# Fitting a minibinder to a histidine triad protein

How do you cover a surface where greasy side chains sit right beside charges and loop backbone? Burying hydrocarbon is favorable, but polar groups stripped of water need new partners. That was the problem posed by this site on a histidine triad domain protein from Eubacteriales.

The target: MDDCIFCQITAGKFGTEMMYEDDCLAVFKDLHPQARIHWLIVPKKHYKDIVALSHDTEGQQIFAHLLNVLPKIAALAGIDTTGFRLVNNCGSDAGQTVGHVHFHLLGGEVLPF

The starting binder, 65 residues long: GLSREQKFPIYHFFYNMYLRDKGLDEEVIPDEDVEESDENFELFKKAMEEYAKDHPQEASYFLNQ

Folding the sequences together gives this model.
Amino acid sequence: MDDCIFCQITAGKFGTEMMYEDDCLAVFKDLHPQARIHWLIVPKKHYKDIVALSHDTEGQQIFAHLLNVLPKIAALAGIDTTGFRLVNNCGSDAGQTVGHVHFHLLGGEVLPF
Amino acid sequence: GLSREQKFPIYHFFYNMYLRDKGLDEEVIPDEDVEESDENFELFKKAMEEYAKDHPQEASYFLNQ
């Protein structure tokens, strides 16, 4: 979508370095890292949140793909054996700041609760 | 953080969003017409800050870099 910043990032408009990329996902560093490793895993197709993703058959397939590649992404980040946290924030109470579904991959240190 | 050169196209994007929000779509600056300058950098950043007051979820993420 032309009015979505994550749509523009995942389309390559800003030349963002991708830690991992395939046909349906783009992975890049969070601008405000909360851990030594803080990456965003972002579907290229626009869904405003995980609820919207869950209501669409293609969205469900994208989430299944994320699950399939998550170990590879964690290995690329060097946190597959030491451990990681995967977070989705849905809605303002959960701290969702961009209206395009994304997942935080956190690790590289002991994480606060 | 982001460098000034990385911030400029992001600030330009939100300047255009600010203009659309104000009903000034005809004043939107396409990527091919925009010039990188100190004047435009500060103008775009200020517009993004105003936009963020009404749209805190997306624009504020990119401020304070």

The binder faced the target mainly with helices 1 and 3. Each mutant was built on the best design so far, the working design, and compared with it. Every structure and outcome here was computed, and nothing was measured in a lab.

## 1. L2V and F13I

Binder L2, in the opening loop, rested on target L31, while F13 in helix 1 covered target D3, C4, I5 and Q8. The mutant ranked far worse, with no reliable bound structure. Isoleucine may have been a poor substitute for a broad, flat ring, though L2V could also have contributed.

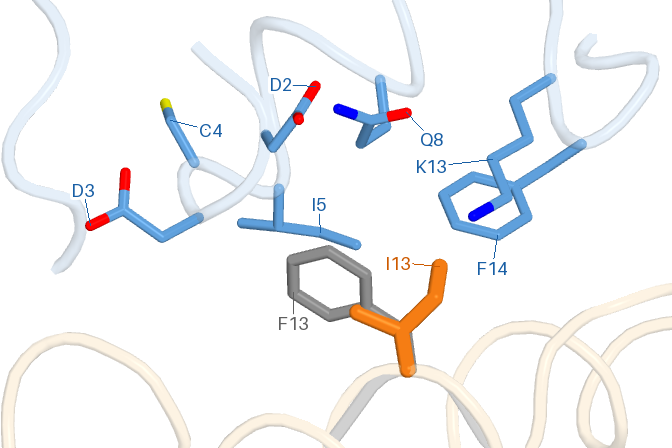
F13I, laid onto the earlier pose near target D3, C4, I5 and Q8, with the old side chain gray, the new one orange and target residues blue. The close-ups each come from a single predicted structure, whose polar contacts are dashed; the description keeps to bonds found in a majority of the models.

## 2. E58R and F62L

In helix 3, binder E58 shared a backbone hydrogen bond with target T97, and F62 lay against target I5, I9 and L31. The predicted effect was negative, and the binder's placement became uncertain. Leucine perhaps underfilled that hydrophobic patch, but the charge reversal was equally untested on its own.

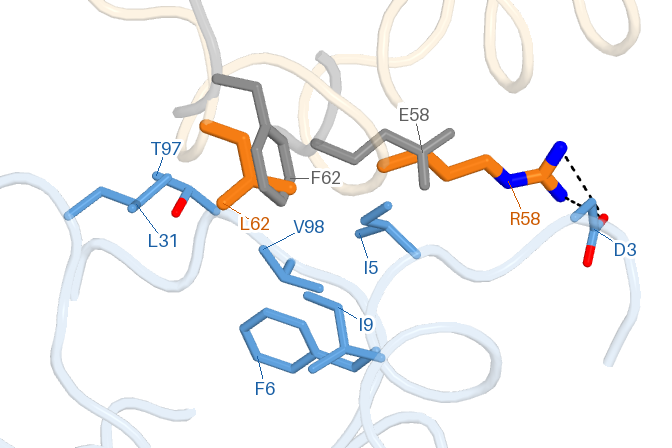
F62L and E58R with target I5, I9, L31 and T97.

## 3. F13L and Q57L

Binder F13 spanned the target's D3 to Q8 stretch, and Q57 in helix 3 leaned on target T97. This pair was predicted to impair binding severely. No dependable complex emerged, and losing the ring at 13 was again a possible cause.

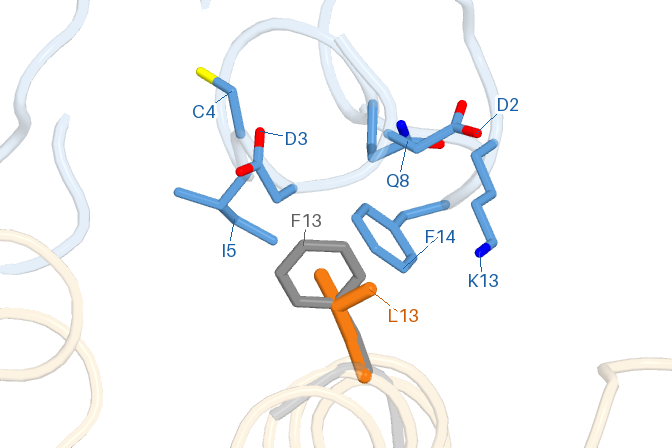
F13L, laid onto the earlier pose beside target D3, C4, I5 and Q8.

## 4. L2Y, P9L, I10V and N64G

Binder L2 touched target L31, P9 and I10 in helix 1 met target F14, and N64 in the tail grazed target H32. The mutant ranked better and became the working design.

Y2 kept the contact with target L31 and reached target T16, both packing and hydrogen bonding there. L9 and V10 stayed on target F14, and G64 remained marginal. Binder Q6 gained hydrogen bonds to the backbone of target F14 and G15, while Y61 lost one to target D30. Tyrosine plausibly suited this half-greasy, half-polar edge, and replacing proline may have steadied the helix, but no single mutation could take the credit.

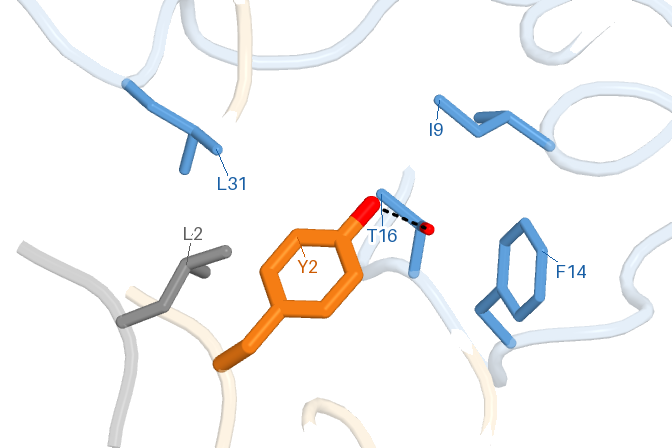
L2Y with target I9, F14, T16 and L31.

## 5. V34A and Q57S

Binder V34, in a loop, had no lasting target contact. Q57 rested on target T97 and now hydrogen bonded to the backbone of target Q96. Predicted affinity decreased.

S57 still touched target T97 but lacked the hydrogen bond. That loss may have mattered in this setting, or A34, also away from the target, may have altered the binder's own packing.

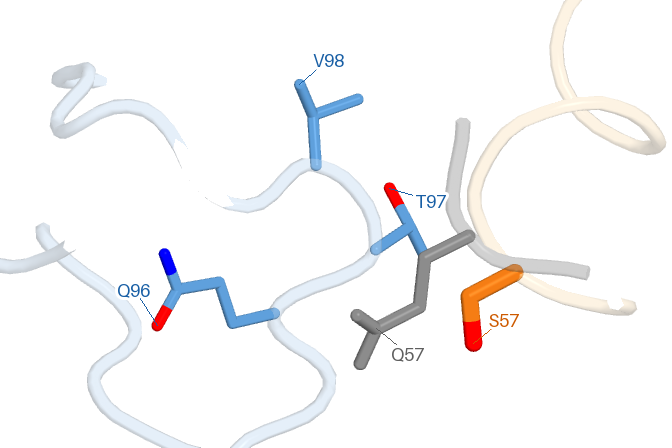
Q57S beside target Q96, T97 and V98.

## 6. Q6I and G64N

Binder Q6, in helix 1, hydrogen bonded to the backbone of target F14 and G15, while G64 brushed target H32. The predicted effect was strongly negative.

I6 packed on target F14, and N64 found no steady partner. Binder F13 picked up target C4, but Y2 let go of target T16 and L31. Isoleucine's side chain cannot hydrogen bond, so the mutant probably lost a polar anchor that helped position the binder's N-terminal end.

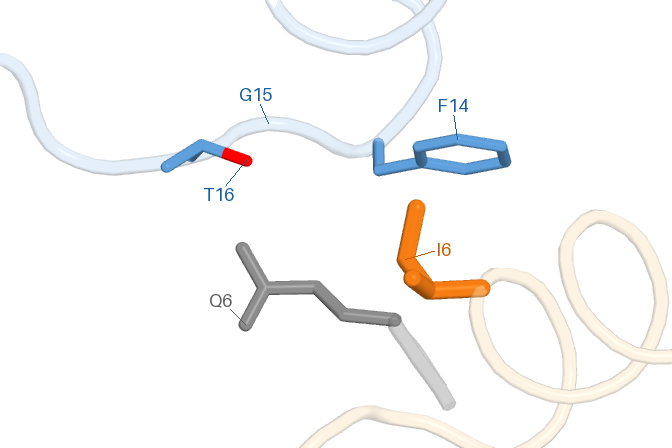
Q6I against target F14, G15 and T16.

## 7. F13M, D31G, Q57E and F62L

Binder F13 covered target D3, I5, Q8 and F14, and D31, in a loop, formed a salt bridge with target K13. Q57 engaged target Q96 and T97, and F62 sat on target I5, I9 and L31. This combination ranked far worse, without a trustworthy pose. Removing both rings and the salt bridge together likely cost too much.

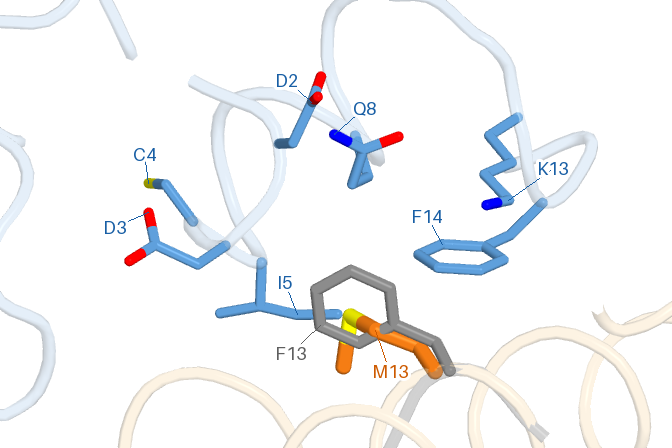
F13M, laid onto the earlier pose near target D3, I5, Q8 and F14.

## 8. Q57F and Y61L

Binder Q57 contacted target Q96 and T97. Y61, in helix 3, nestled among target F6, D30, L31 and L40, hydrogen bonding to the backbone of target K29 and, through its own backbone, to target H32. Predicted affinity fell sharply, and the pose was unresolved. Leucine has neither tyrosine's reach nor its hydroxyl, a likely explanation, although the bulk of F57 might also have interfered.

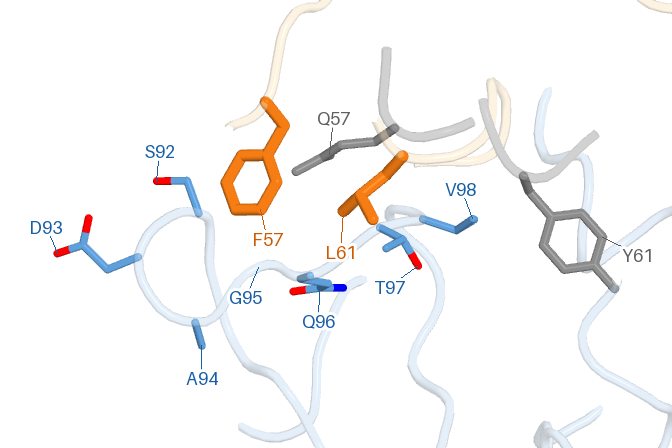
Y61L and Q57F, laid onto the earlier pose, with target residues S92 through V98.

## 9. V10T, E58L, Y61F and L63I

Binder V10 touched target F14, and Y61 occupied its pocket by target K29. E58 only skimmed target I5, T97 and V98, as L63 did target H32. The mutant ranked far worse and could not be placed with confidence. Phenylalanine lacks the hydroxyl that bonded to target K29, and threonine brings polarity to a greasy contact. Either could have hurt.

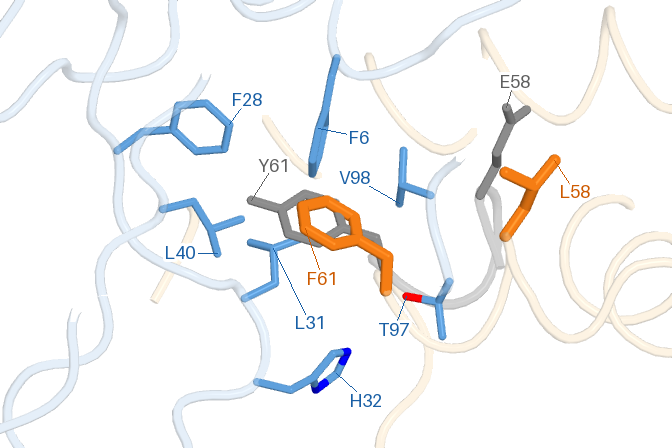
Y61F and E58L with target F6, F28, L31, H32, L40 and T97.

## 10. F14L and G64Q

The binder's own F14, in helix 1, packed against target I5, and G64 lay at the fringe of target H32. These mutations were predicted to impair binding greatly.

Q64 now rested on target H32, but L14 no longer held target I5. Although binder F13 gained target D2, Y2 lost target L31, Y61 its packing on target D30, and F62 target I9. The shorter side chain at 14 may have loosened the whole fit.

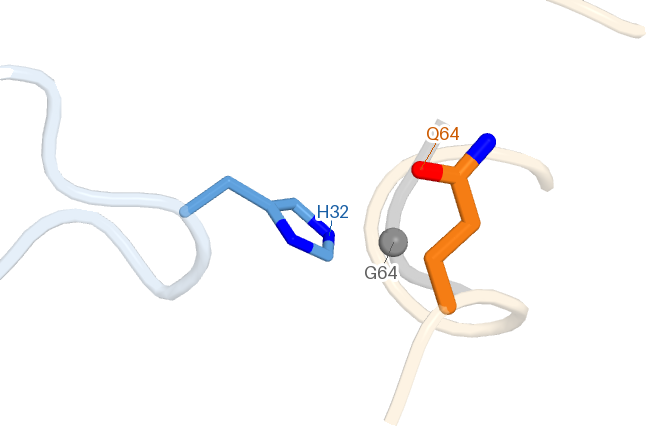
G64Q next to target H32.

## 11. Y2V and F62Y

Binder Y2 bridged target T16 and L31, and F62 covered target I5, I9 and L31. The predicted effect was large and negative.

V2 reached only target L31, and binder Q6 lost its bond to target G15. Y62 kept the same neighbors as phenylalanine. Giving up target T16 was a plausible cost, as was bringing a hydroxyl into a hydrophobic patch.

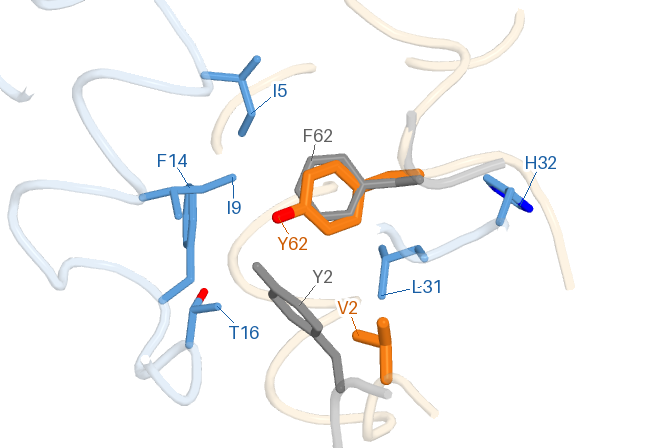
F62Y and Y2V with target I5, I9, T16 and L31.

## 12. L43K and Q65F

Neither binder L43, in helix 2, nor Q65, at the C-terminus, held a steady target contact in the working design. Predicted affinity increased, and both mutations were carried forward.

F65 settled on target L31, binder F13 gained target D2, and K43 stayed clear of the target. Extra hydrophobic cover for target L31 was the simplest explanation, though an indirect benefit from lysine remained possible.

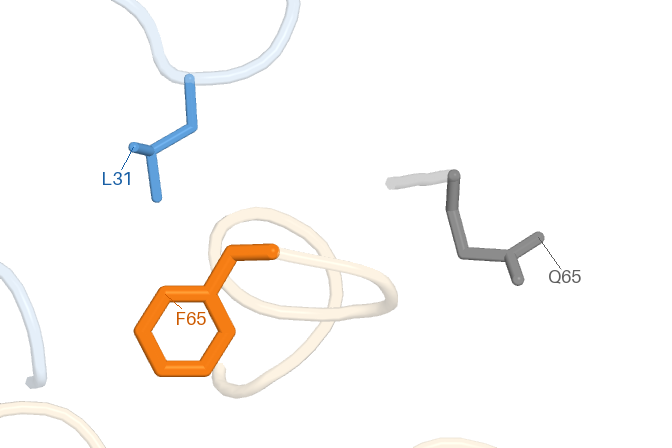
Q65F at target L31, with the old binder laid onto the new pose.

## 13. E58Y and L63F

Binder E58 now sat near the like charge of target D3, and L63 grazed target H32. The mutant ranked worse.

Y58 made only glancing contact with target D3, I5 and T97, while the backbone of F63 hydrogen bonded to target H32. Removing a repulsion and adding a bond sounded helpful, so the contacts did not explain this result.

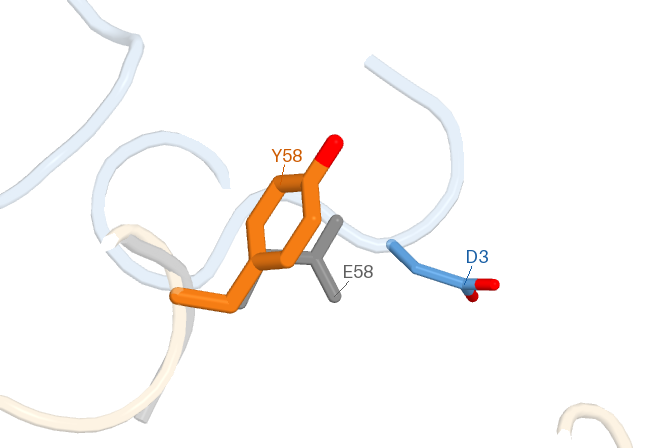
E58Y near target D3.

## 14. Q57F and Y61L

This pair returned on the updated working design, where binder Q57 leaned on target T97 and Y61's pocket also included target I9. Again the predicted effect was strongly negative, with no credible pose. The added ring at 65 apparently could not compensate.

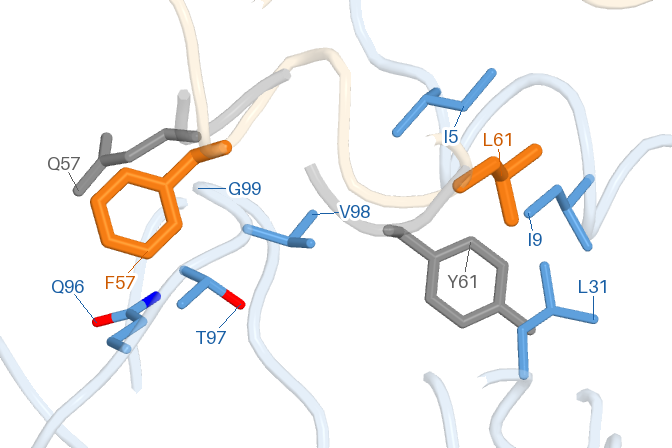
Y61L and Q57F, laid onto the earlier pose, with target I5, I9, L31 and T97.

## 15. V10K and L63K

Binder V10 lay on target F14, and L63 sat at the edge of target H32. Predicted affinity dropped steeply, and no clear binding arrangement remained. A charge beside the target's aromatic ring may have been costly, though either lysine could have been responsible.

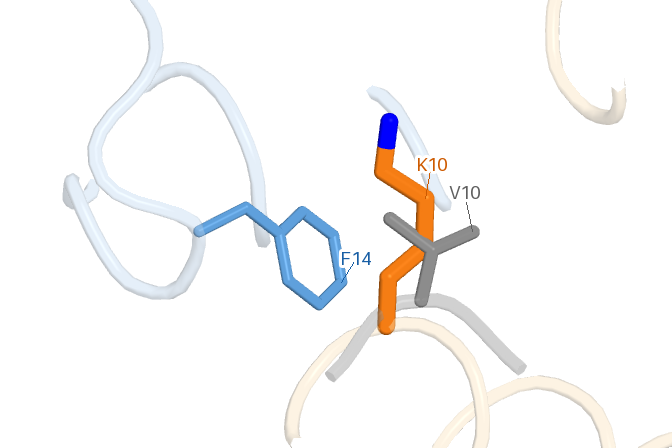
V10K beside target F14.

## 16. V10E and Y61I

Binder V10 again supplied the contact with target F14, and Y61 filled its pocket while bonding to target K29 and H32. The mutant ranked far worse, its position on the target undetermined. Polarity at 10 and loss of tyrosine at 61 had both accompanied earlier declines, and both may have counted here.

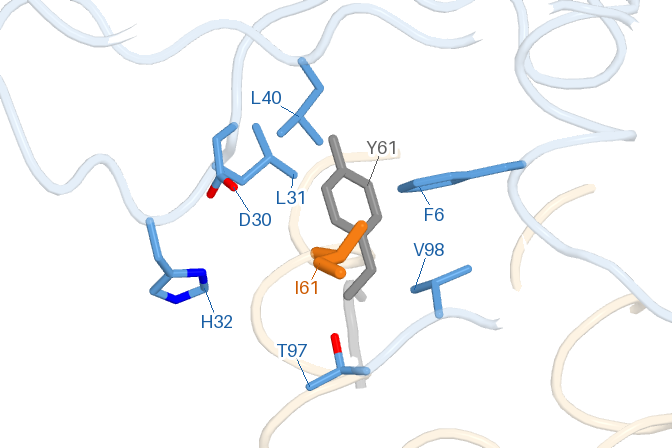
Y61I among target F6, D30, L31, H32 and L40.

## 17. Q57S and A59T

In helix 3, binder Q57 rested on target T97, while A59 had no regular target partner. The pair was predicted to improve binding and was kept.

S57 hydrogen bonded to the backbone of target T97, T59 stayed off the target, and binder F13 lost target D2. The short hydroxyl side chain may have suited that loop. Yet Q57S had ranked worse alongside V34A in an earlier design, so its value probably depended on context, or the partner mutations decided the outcomes.

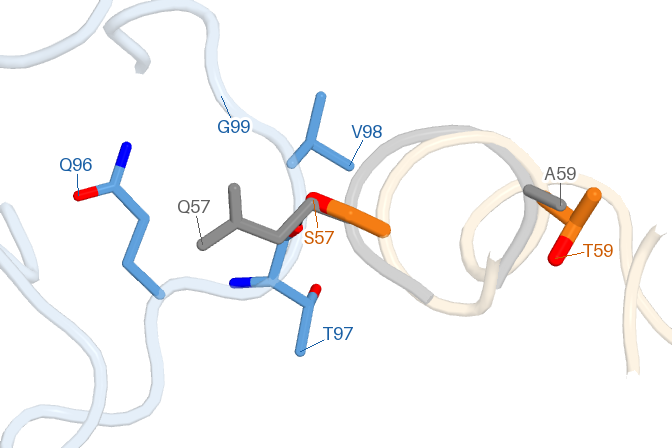
Q57S and A59T by target Q96, T97, V98 and G99.

## What this target wanted

That last mutant was the best overall. It ranked far better than the start, had a confidently predicted interface, and carried L2Y, P9L, I10V, L43K, Q57S, A59T, N64G and Q65F.

Its sequence: GYSREQKFLVYHFFYNMYLRDKGLDEEVIPDEDVEESDENFEKFKKAMEEYAKDHPSETSYFLGF

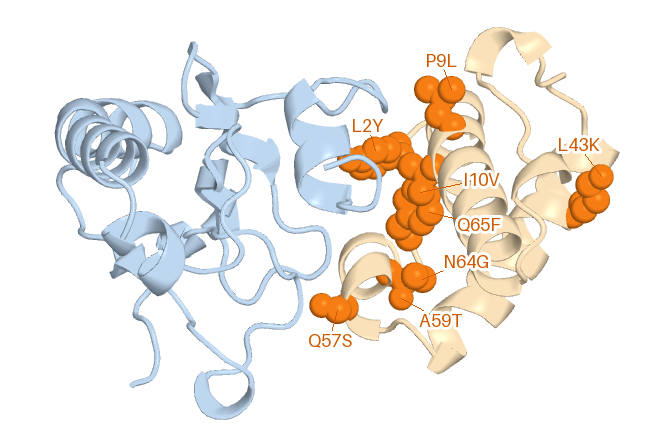
The final complex, with the target pale blue, the binder pale orange and side chains that differ from the start as orange spheres.

Because mutations always came in groups, the lessons for single positions were inferences. The predictions favored an aromatic core on the binder: phenylalanines at 13, 14 and 62 around target I5, and another at 65 on target L31. They favored tyrosine at 61, its ring among target F6, I9, F28, L31 and L40 and its hydroxyl on the backbone of target K29. Nonpolar side chains at 9 and 10 covered target F14.

Around that core, the favored design offered polar partners: Y2 for target T16, Q6 for the backbone of target G15, D31 for target K13, and S57 and S60 for target T97.

The predictions argued against replacing the core rings with aliphatic side chains, putting polarity or charge at 10, or trading the hydrogen bonds at 2, 6 and 61 for hydrophobic contact alone.